Design review of a nanobody against UPF0122 protein M1R53_03190

Target, UPF0122 protein M1R53_03190 from Eubacteriales: MKVLDDYIYIGRLLDFYGSLLTESESKSVDYYYNEDYSLTEIAELLSISRQAVSLNIKRAIDKLKSFEDALKLIEKFEKKKEDKEKLEIIFKGLSSCDDIDEIKGRIKEAEEIIKEM

Starting nanobody: EVQLLESGGGLVQPGGSLRLSCAASGRTSSIFAMAWFRQAPGKERELVSEINDLDMIHYADSVKGRFTISRDNSKNTLYLQMNSLKPEDTAVYYCNAVVLKRRGSEYYWGQGTLVTVSS

The predicted pose of the binder on its target:
Amino acid sequence: MKVLDDYIYIGRLLDFYGSLLTESESKSVDYYYNEDYSLTEIAELLSISRQAVSLNIKRAIDKLKSFEDALKLIEKFEKKKEDKEKLEIIFKGLSSCDDIDEIKGRIKEAEEIIKEM
Amino acid sequence: EVQLLESGGGLVQPGGSLRLSCAASGRTSSIFAMAWFRQAPGKERELVSEINDLDMIHYADSVKGRFTISRDNSKNTLYLQMNSLKPEDTAVYYCNAVVLKRRGSEYYWGQGTLVTVSS
């Protein structure tokens, strides 16, 4: 479900960029994503309407997305993780390989990954 | 702890319209998202459309521009307005609700309503 994927992604935005929000900007989104409160429960806790809670969360999400558009910290983190996994696979293959041409090829793959890190 | 009841299915001609309803009961205040799925004979169940409690909406490519999902929170009811129906839309349509937990998700399903698009 794409709404569940979006929920997970926004949780990641909040992990990377939540400290850049003011307290008033972050209250509703923190309760929603970190405390698992419903919109109705948040509205009661903050003494505002459910519509105001929804609007505050949407605005905070837009701001968090603008930080990722500018800074690309999540994108960079995922790229480093992916590259690390590729290198681990290459090095495991090398430990069991006896063919010099295959070894040279895998070393070149590793060198190309390291260049782009 | 969430019960879902679909209605509004039936027989309709190609190009026609139907409106599906899904009444939710039980712990409805904890619902994160609701969706419509469909299953044609001999096929796997597929997502048609979904809406979360922030009104973020998604549609399957095959139904974009023809189907509209909506929700009435005062009635705890999910709707699917289906326009320009095609024989390929023939399926049993299921309502789905998602409740988020810190360590996972709980899924609730209705029993389904049959939609037949045939001349």

The site comprised the target's N-terminus (Met1 to Tyr7), a helix and loop stretch from Tyr32 to Thr40, and a helical face from Arg50 to Ile61. Numbering is sequential along each chain and follows no antibody scheme. All structures and binding changes came from computation, and none was measured. Each mutant was built on the best design so far, called the template.

1. The first mutant combined Leu54→Gly and Leu100→Val. In CDR2, Leu54 had rested against target Tyr32, Leu39, Ser54 and Ile57, its backbone hydrogen-bonded to target Lys58. In CDR3, Leu100 had touched target Tyr7. The prediction was strongly unfavorable. No reliable pose emerged, plausibly because both mutations removed nonpolar surface.

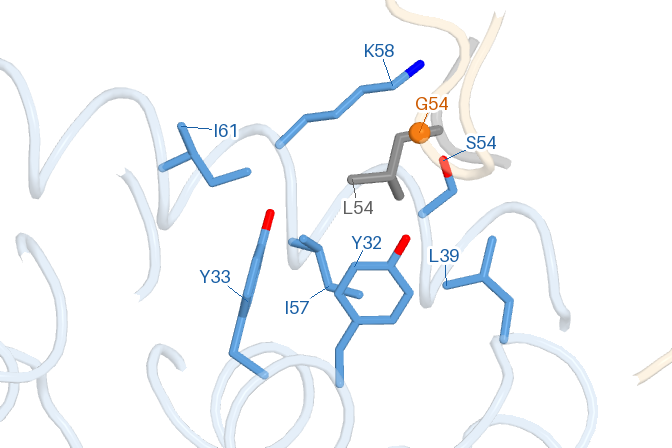
Leu54→Gly laid onto the template's pose near target Tyr32, Leu39 and Ile57, with the old side chain gray, the new residue orange and target residues blue. These views use one predicted model apiece and draw its polar contacts as dashes; the description keeps to bonds found in a majority of the models.

2. Phe32→Val came with Arg102→Lys and Tyr107→Thr. Phe32, in CDR1, had contacted target Val3, Leu4, Tyr7 and Tyr32. In CDR3, Arg102 had grazed target Asp36, and Tyr107 target Met1 and Leu4. Predicted recognition was far poorer than the template's. Without a dependable pose, the cause remained unclear.

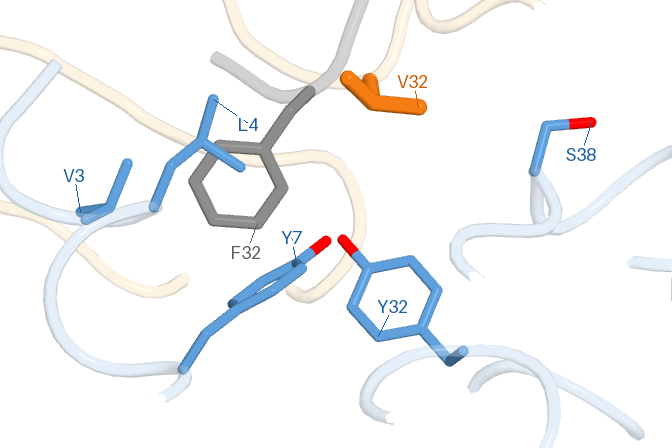
Phe32→Val beside target Val3, Leu4, Tyr7 and Tyr32.

3. Phe32→Leu, Ala33→His, Leu100→His and Tyr107→Phe altered residues facing the target's N-terminal segment, where Ala33 had brushed target Met1 and Val3. The computed result read as a loss in affinity. The mutant could not be placed confidently, though histidine may have crowded the space that held alanine.

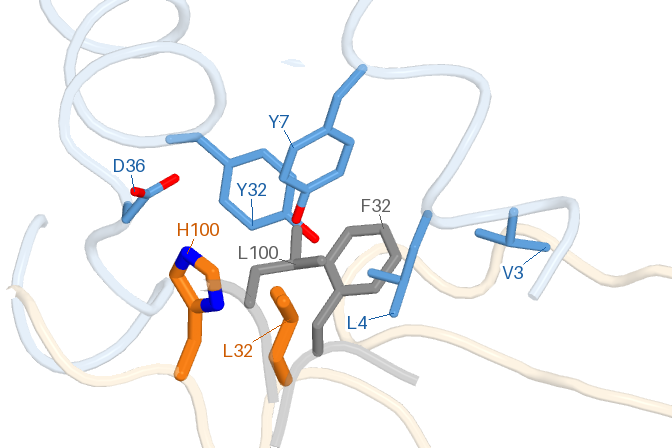
Phe32→Leu and Leu100→His near target Leu4, Tyr7 and Tyr32.

4. Val98→Ile, Arg102→Glu and Ser105→Thr all fell in CDR3. Val98 had leaned on target Met1, while the other two had skimmed target Asp36 and Leu4, respectively. Together the mutations made for a much worse predicted binder. Its placement was uncertain, but repulsion between Glu102 and target Asp36 was one possible cause.

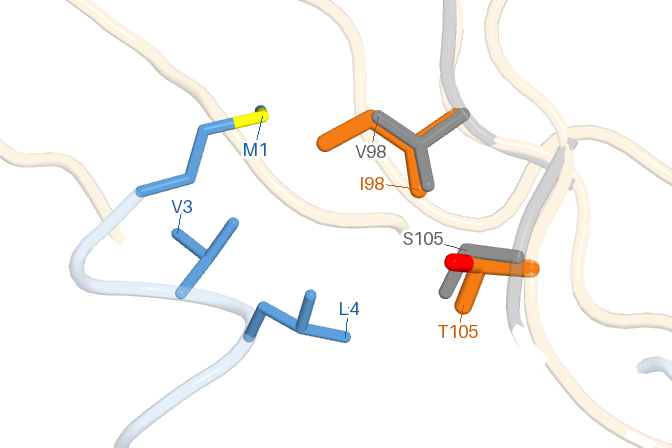
Val98→Ile and Ser105→Thr laid onto the template's pose near target Met1, Val3 and Leu4.

5. Phe32→Leu, Glu50→Asp and Leu54→Val were examined together. Glu50, in CDR2, had lain against target Met1, Lys2 and Val3, hydrogen-bonding to the backbone of the latter two. Modelled binding was greatly diminished. No clear pose resulted; the shorter aspartate may have failed to reach that backbone, although two other contact residues also shrank.

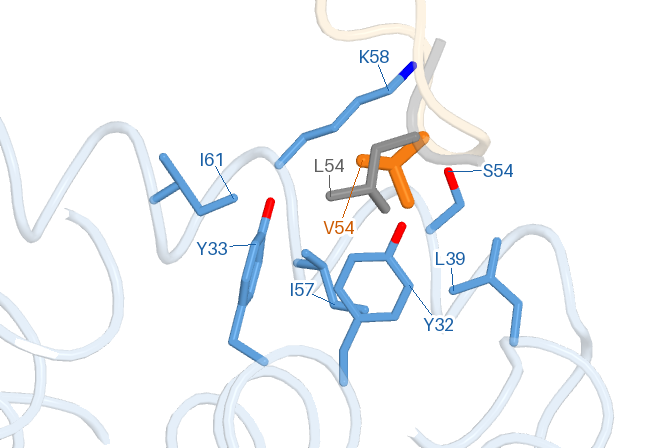
Leu54→Val among target Tyr32, Leu39, Ser54 and Ile57.

6. Leu54→Met, Leu100→Trp and Arg102→Tyr replaced residues that had met the target's Leu39 patch, Tyr7 and Asp36, respectively. The combination was computed to be highly unfavorable. There was no trustworthy pose, and a poor fit of the reshaped side chains was only a guess.

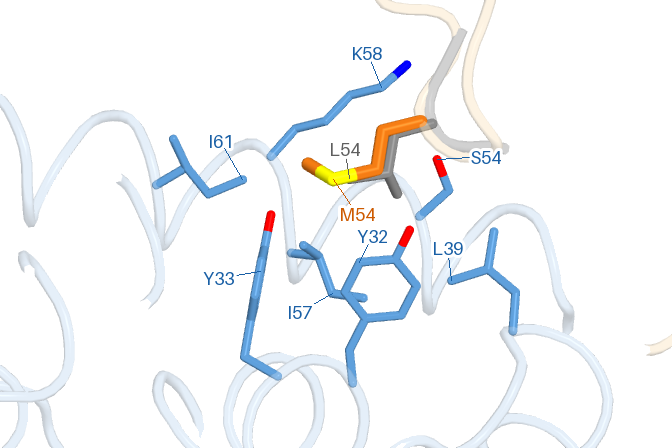
Leu54→Met laid onto the template's pose near target Tyr32, Leu39 and Ile57.

7. Phe32→Arg alone replaced the ring lying against target Val3, Leu4, Tyr7 and Tyr32. Predicted recognition was about equal to that of the template, which was retained. Arg32 kept only the packing with target Tyr32, suggesting that the ring's other contacts were dispensable, at least with arginine in its place.

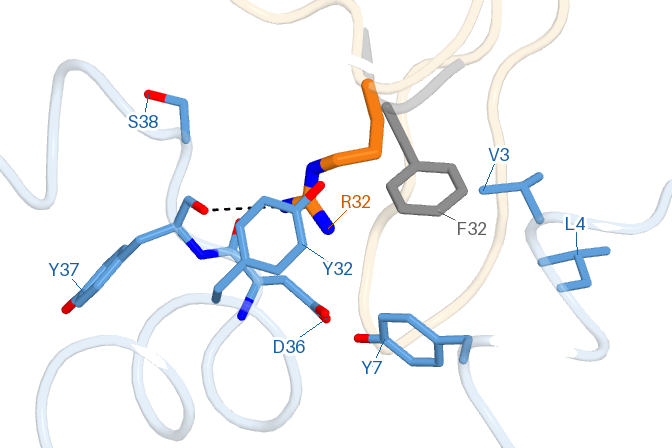
Phe32→Arg near target Tyr7, Tyr32 and Asp36.

8. Phe32→Asp, Leu100→Lys and Ser105→Val changed two neighbors of target Tyr7 and a marginal contact with target Leu4. The prediction pointed to a large loss in affinity. No convincing pose was found, perhaps because two new charges had to shed water against a largely nonpolar surface.

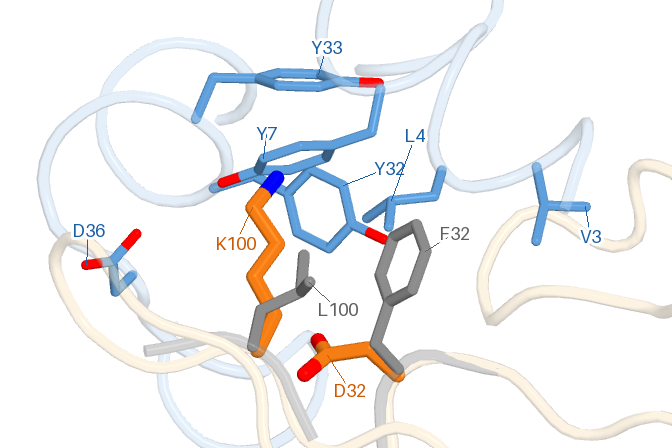
Leu100→Lys and Phe32→Asp laid onto the template's pose near target Leu4, Tyr7 and Tyr32.

9. Phe32→Arg returned with Val98→Ile and Leu100→Ile, at positions that had touched target Met1 and Tyr7. This made for a better predicted binder, and all three were carried forward. Arg32 packed against target Tyr32 and hydrogen-bonded to its backbone, Ile100 reached target Leu4 as well as Tyr7, and Ile98 only grazed target Met1 and Leu4. Binder Ala33 took over from Asn52 against target Val3. Since Arg32 alone had been neutral, one or both isoleucines probably helped, possibly in concert with it.

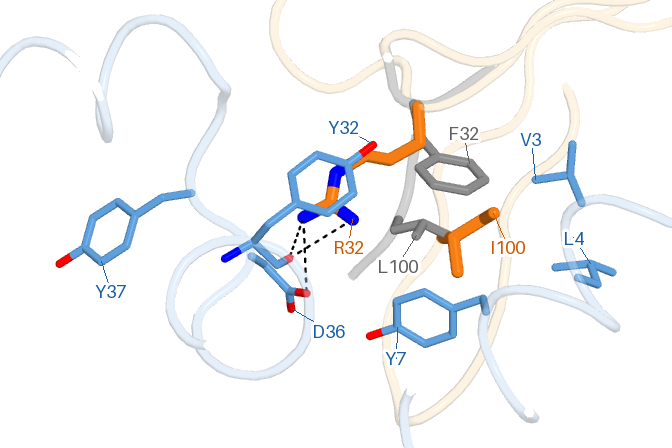
Phe32→Arg and Leu100→Ile beside target Leu4, Tyr7 and Tyr32.

10. Met56→Phe in CDR2 and Arg103→Gly in CDR3 replaced residues with no consistent target contact. Modelled binding was enhanced, and both entered the template. Phe56 reached target Ile61, while Gly103 made no lasting contact. Binder Ile100 gained packing with target Asp36, and Ala33 lost it with target Val3. The added nonpolar contact was a likely contributor, though neither mutation was isolated.

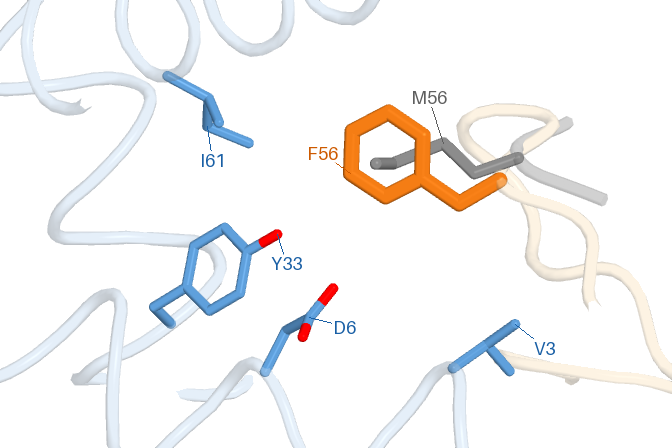
Met56→Phe near target Tyr33 and Ile61.

11. Ile51→Met, Asp53→Glu, Leu54→Pro and Ile57→Asp rewrote much of CDR2. Beside Leu54, Asp53 had hydrogen-bonded to target Tyr32 and touched target Leu39. Binder Ile57 had brushed target Val3, and Ile51 had no regular partner. The prediction was severely unfavorable. No reliable pose remained, and proline may have distorted the loop.

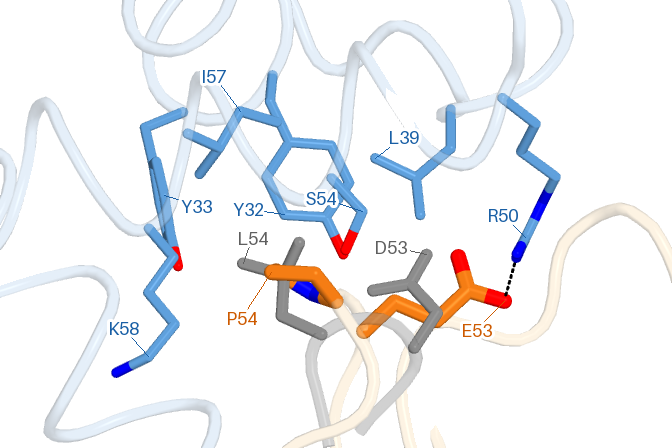
Leu54→Pro and Asp53→Glu near target Tyr32, Leu39 and Lys58.

12. Lys101→Arg, Arg102→Gly and Ser105→Ala came next. Lys101 had skimmed target Asp36, Arg102 had skimmed target Glu35 to Tyr37, and Ser105 had no stable contact. Predicted recognition improved, and this mutant became the template. The backbones of Gly102 and Gly103 hydrogen-bonded to target Asp36, which Arg101 still only grazed and where Arg32 replaced Ile100 as a packing partner. Ala105 met target Leu4, and Ala33 regained target Val3. Consecutive glycines may have let the loop turn its backbone toward the aspartate.

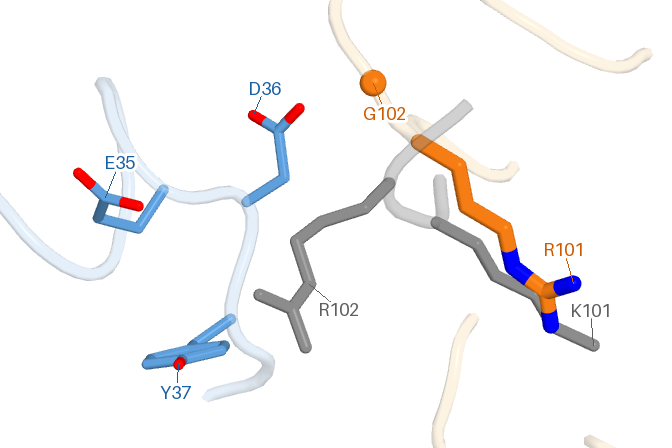
Arg102→Gly and Lys101→Arg beside target Glu35, Asp36 and Tyr37.

13. Ser29→Lys, Arg32→Gln and Asp53→Ile were combined. Ser29, in CDR1, had brushed target Ser38. Arg32 had hydrogen-bonded to target Tyr7 and the backbone of target Tyr32, Asp36 and Tyr37, and Asp53 to target Tyr32. The result read as a steep drop in predicted affinity. The pose was unresolved, but disruption of those bonds was a reasonable explanation.

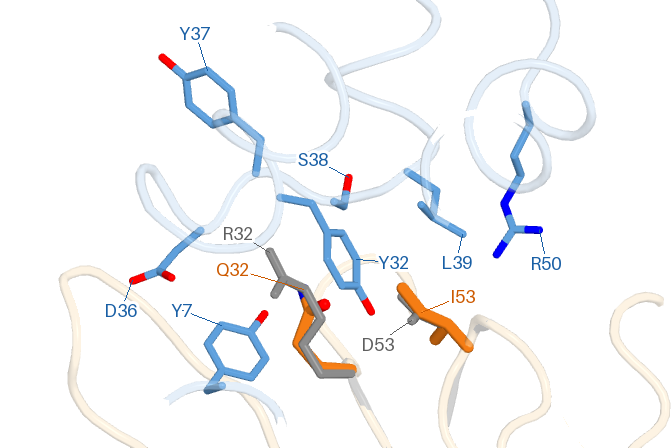
Arg32→Gln and Asp53→Ile laid onto the template's pose near target Tyr7, Tyr32 and Asp36.

14. His58→Asn in CDR2 accompanied Gly104→Ile, Glu106→Tyr and Tyr107→His in CDR3. His58 had rested on target Lys2, Tyr107 had grazed target Met1 and Leu4, and the others had no persistent contact. The set made for a better modelled binder and was kept. Contacts at these positions were unchanged, while Arg32 gained a hydrogen bond to target Tyr32 and lost its hold on target Asp36 and Tyr37. The contacts did not explain the gain.

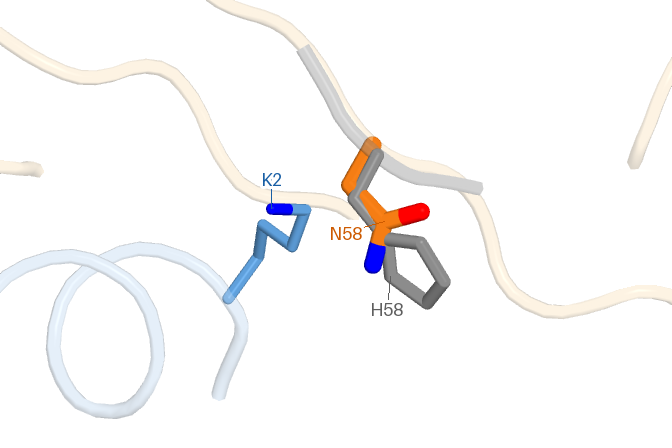
His58→Asn beside target Lys2.

15. Asn52→Ser was examined alone, at a CDR2 position that had lightly touched target Val3. Predicted binding was enhanced, and the serine was kept. It touched that valine just as lightly, but binder Phe56 recovered its packing against target Ile61, which had lapsed. The smaller residue may have helped the loop settle.

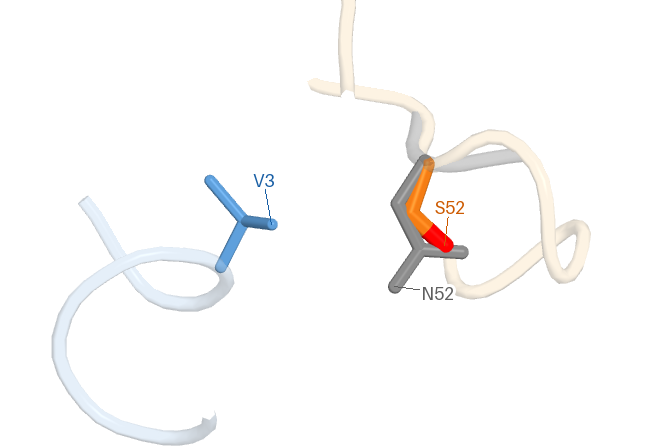
Asn52→Ser beside target Val3.

16. Leu54→Thr alone changed the residue seated among target Tyr32, Leu39, Ser54 and Ile57. The prediction was strongly unfavorable. Thr54 kept only target Leu39 and its backbone bond to target Lys58, and Phe56 lost target Ile61. New contacts from Ser29 to target Ser38 and Thr40, and from Glu50 to target Val3, did not compensate. Threonine was probably too short and polar for this patch.

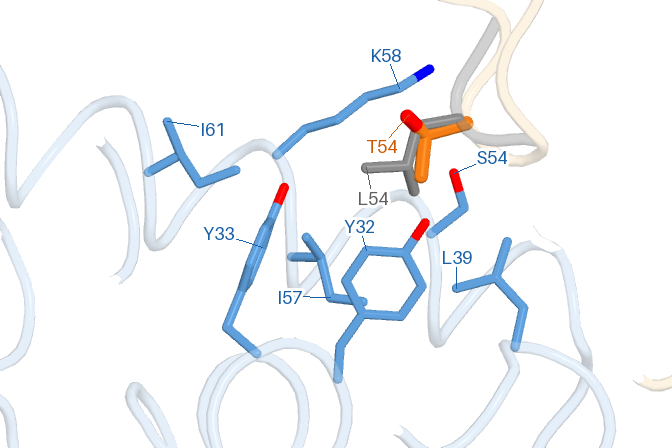
Leu54→Thr among target Tyr32, Leu39, Ser54 and Ile57.

The best design was mutant 15, predicted to bind far better than the starting nanobody and with a confidently modelled interface. It carried the mutations introduced in mutants 9, 10, 12, 14 and 15.

Final nanobody: EVQLLESGGGLVQPGGSLRLSCAASGRTSSIRAMAWFRQAPGKERELVSEISDLDFINYADSVKGRFTISRDNSKNTLYLQMNSLKPEDTAVYYCNAIVIRGGIAYHYWGQGTLVTVSS

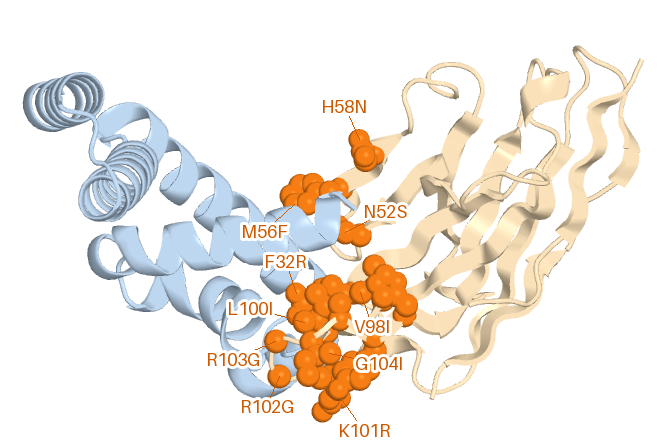
The final complex, with the target pale blue, the binder pale orange and side chains that differ from the start as orange spheres.

Overall, the predictions favored leucine at binder position 54, against target Tyr32, Leu39 and Ile57. Every mutant that replaced it fared far worse, though only threonine was tested alone. They also favored a small serine at 52 and, with less direct evidence, Phe56 against target Ile61, Glu50 bonded to the target's N-terminal backbone, and Asp53 and Arg32 bonded to target Tyr32. In CDR3, the preferred designs put aliphatic residues at 98, 100 and 105 against target Met1, Leu4 and Tyr7, with framework Phe37 and Leu47 also covering that methionine. Glycines at 102 and 103 offered their backbone to target Asp36. On the evidence of combined mutations only, the predictions argued against shortening Glu50, replacing Asp53, or placing charged or bulky aromatic residues at binder position 100.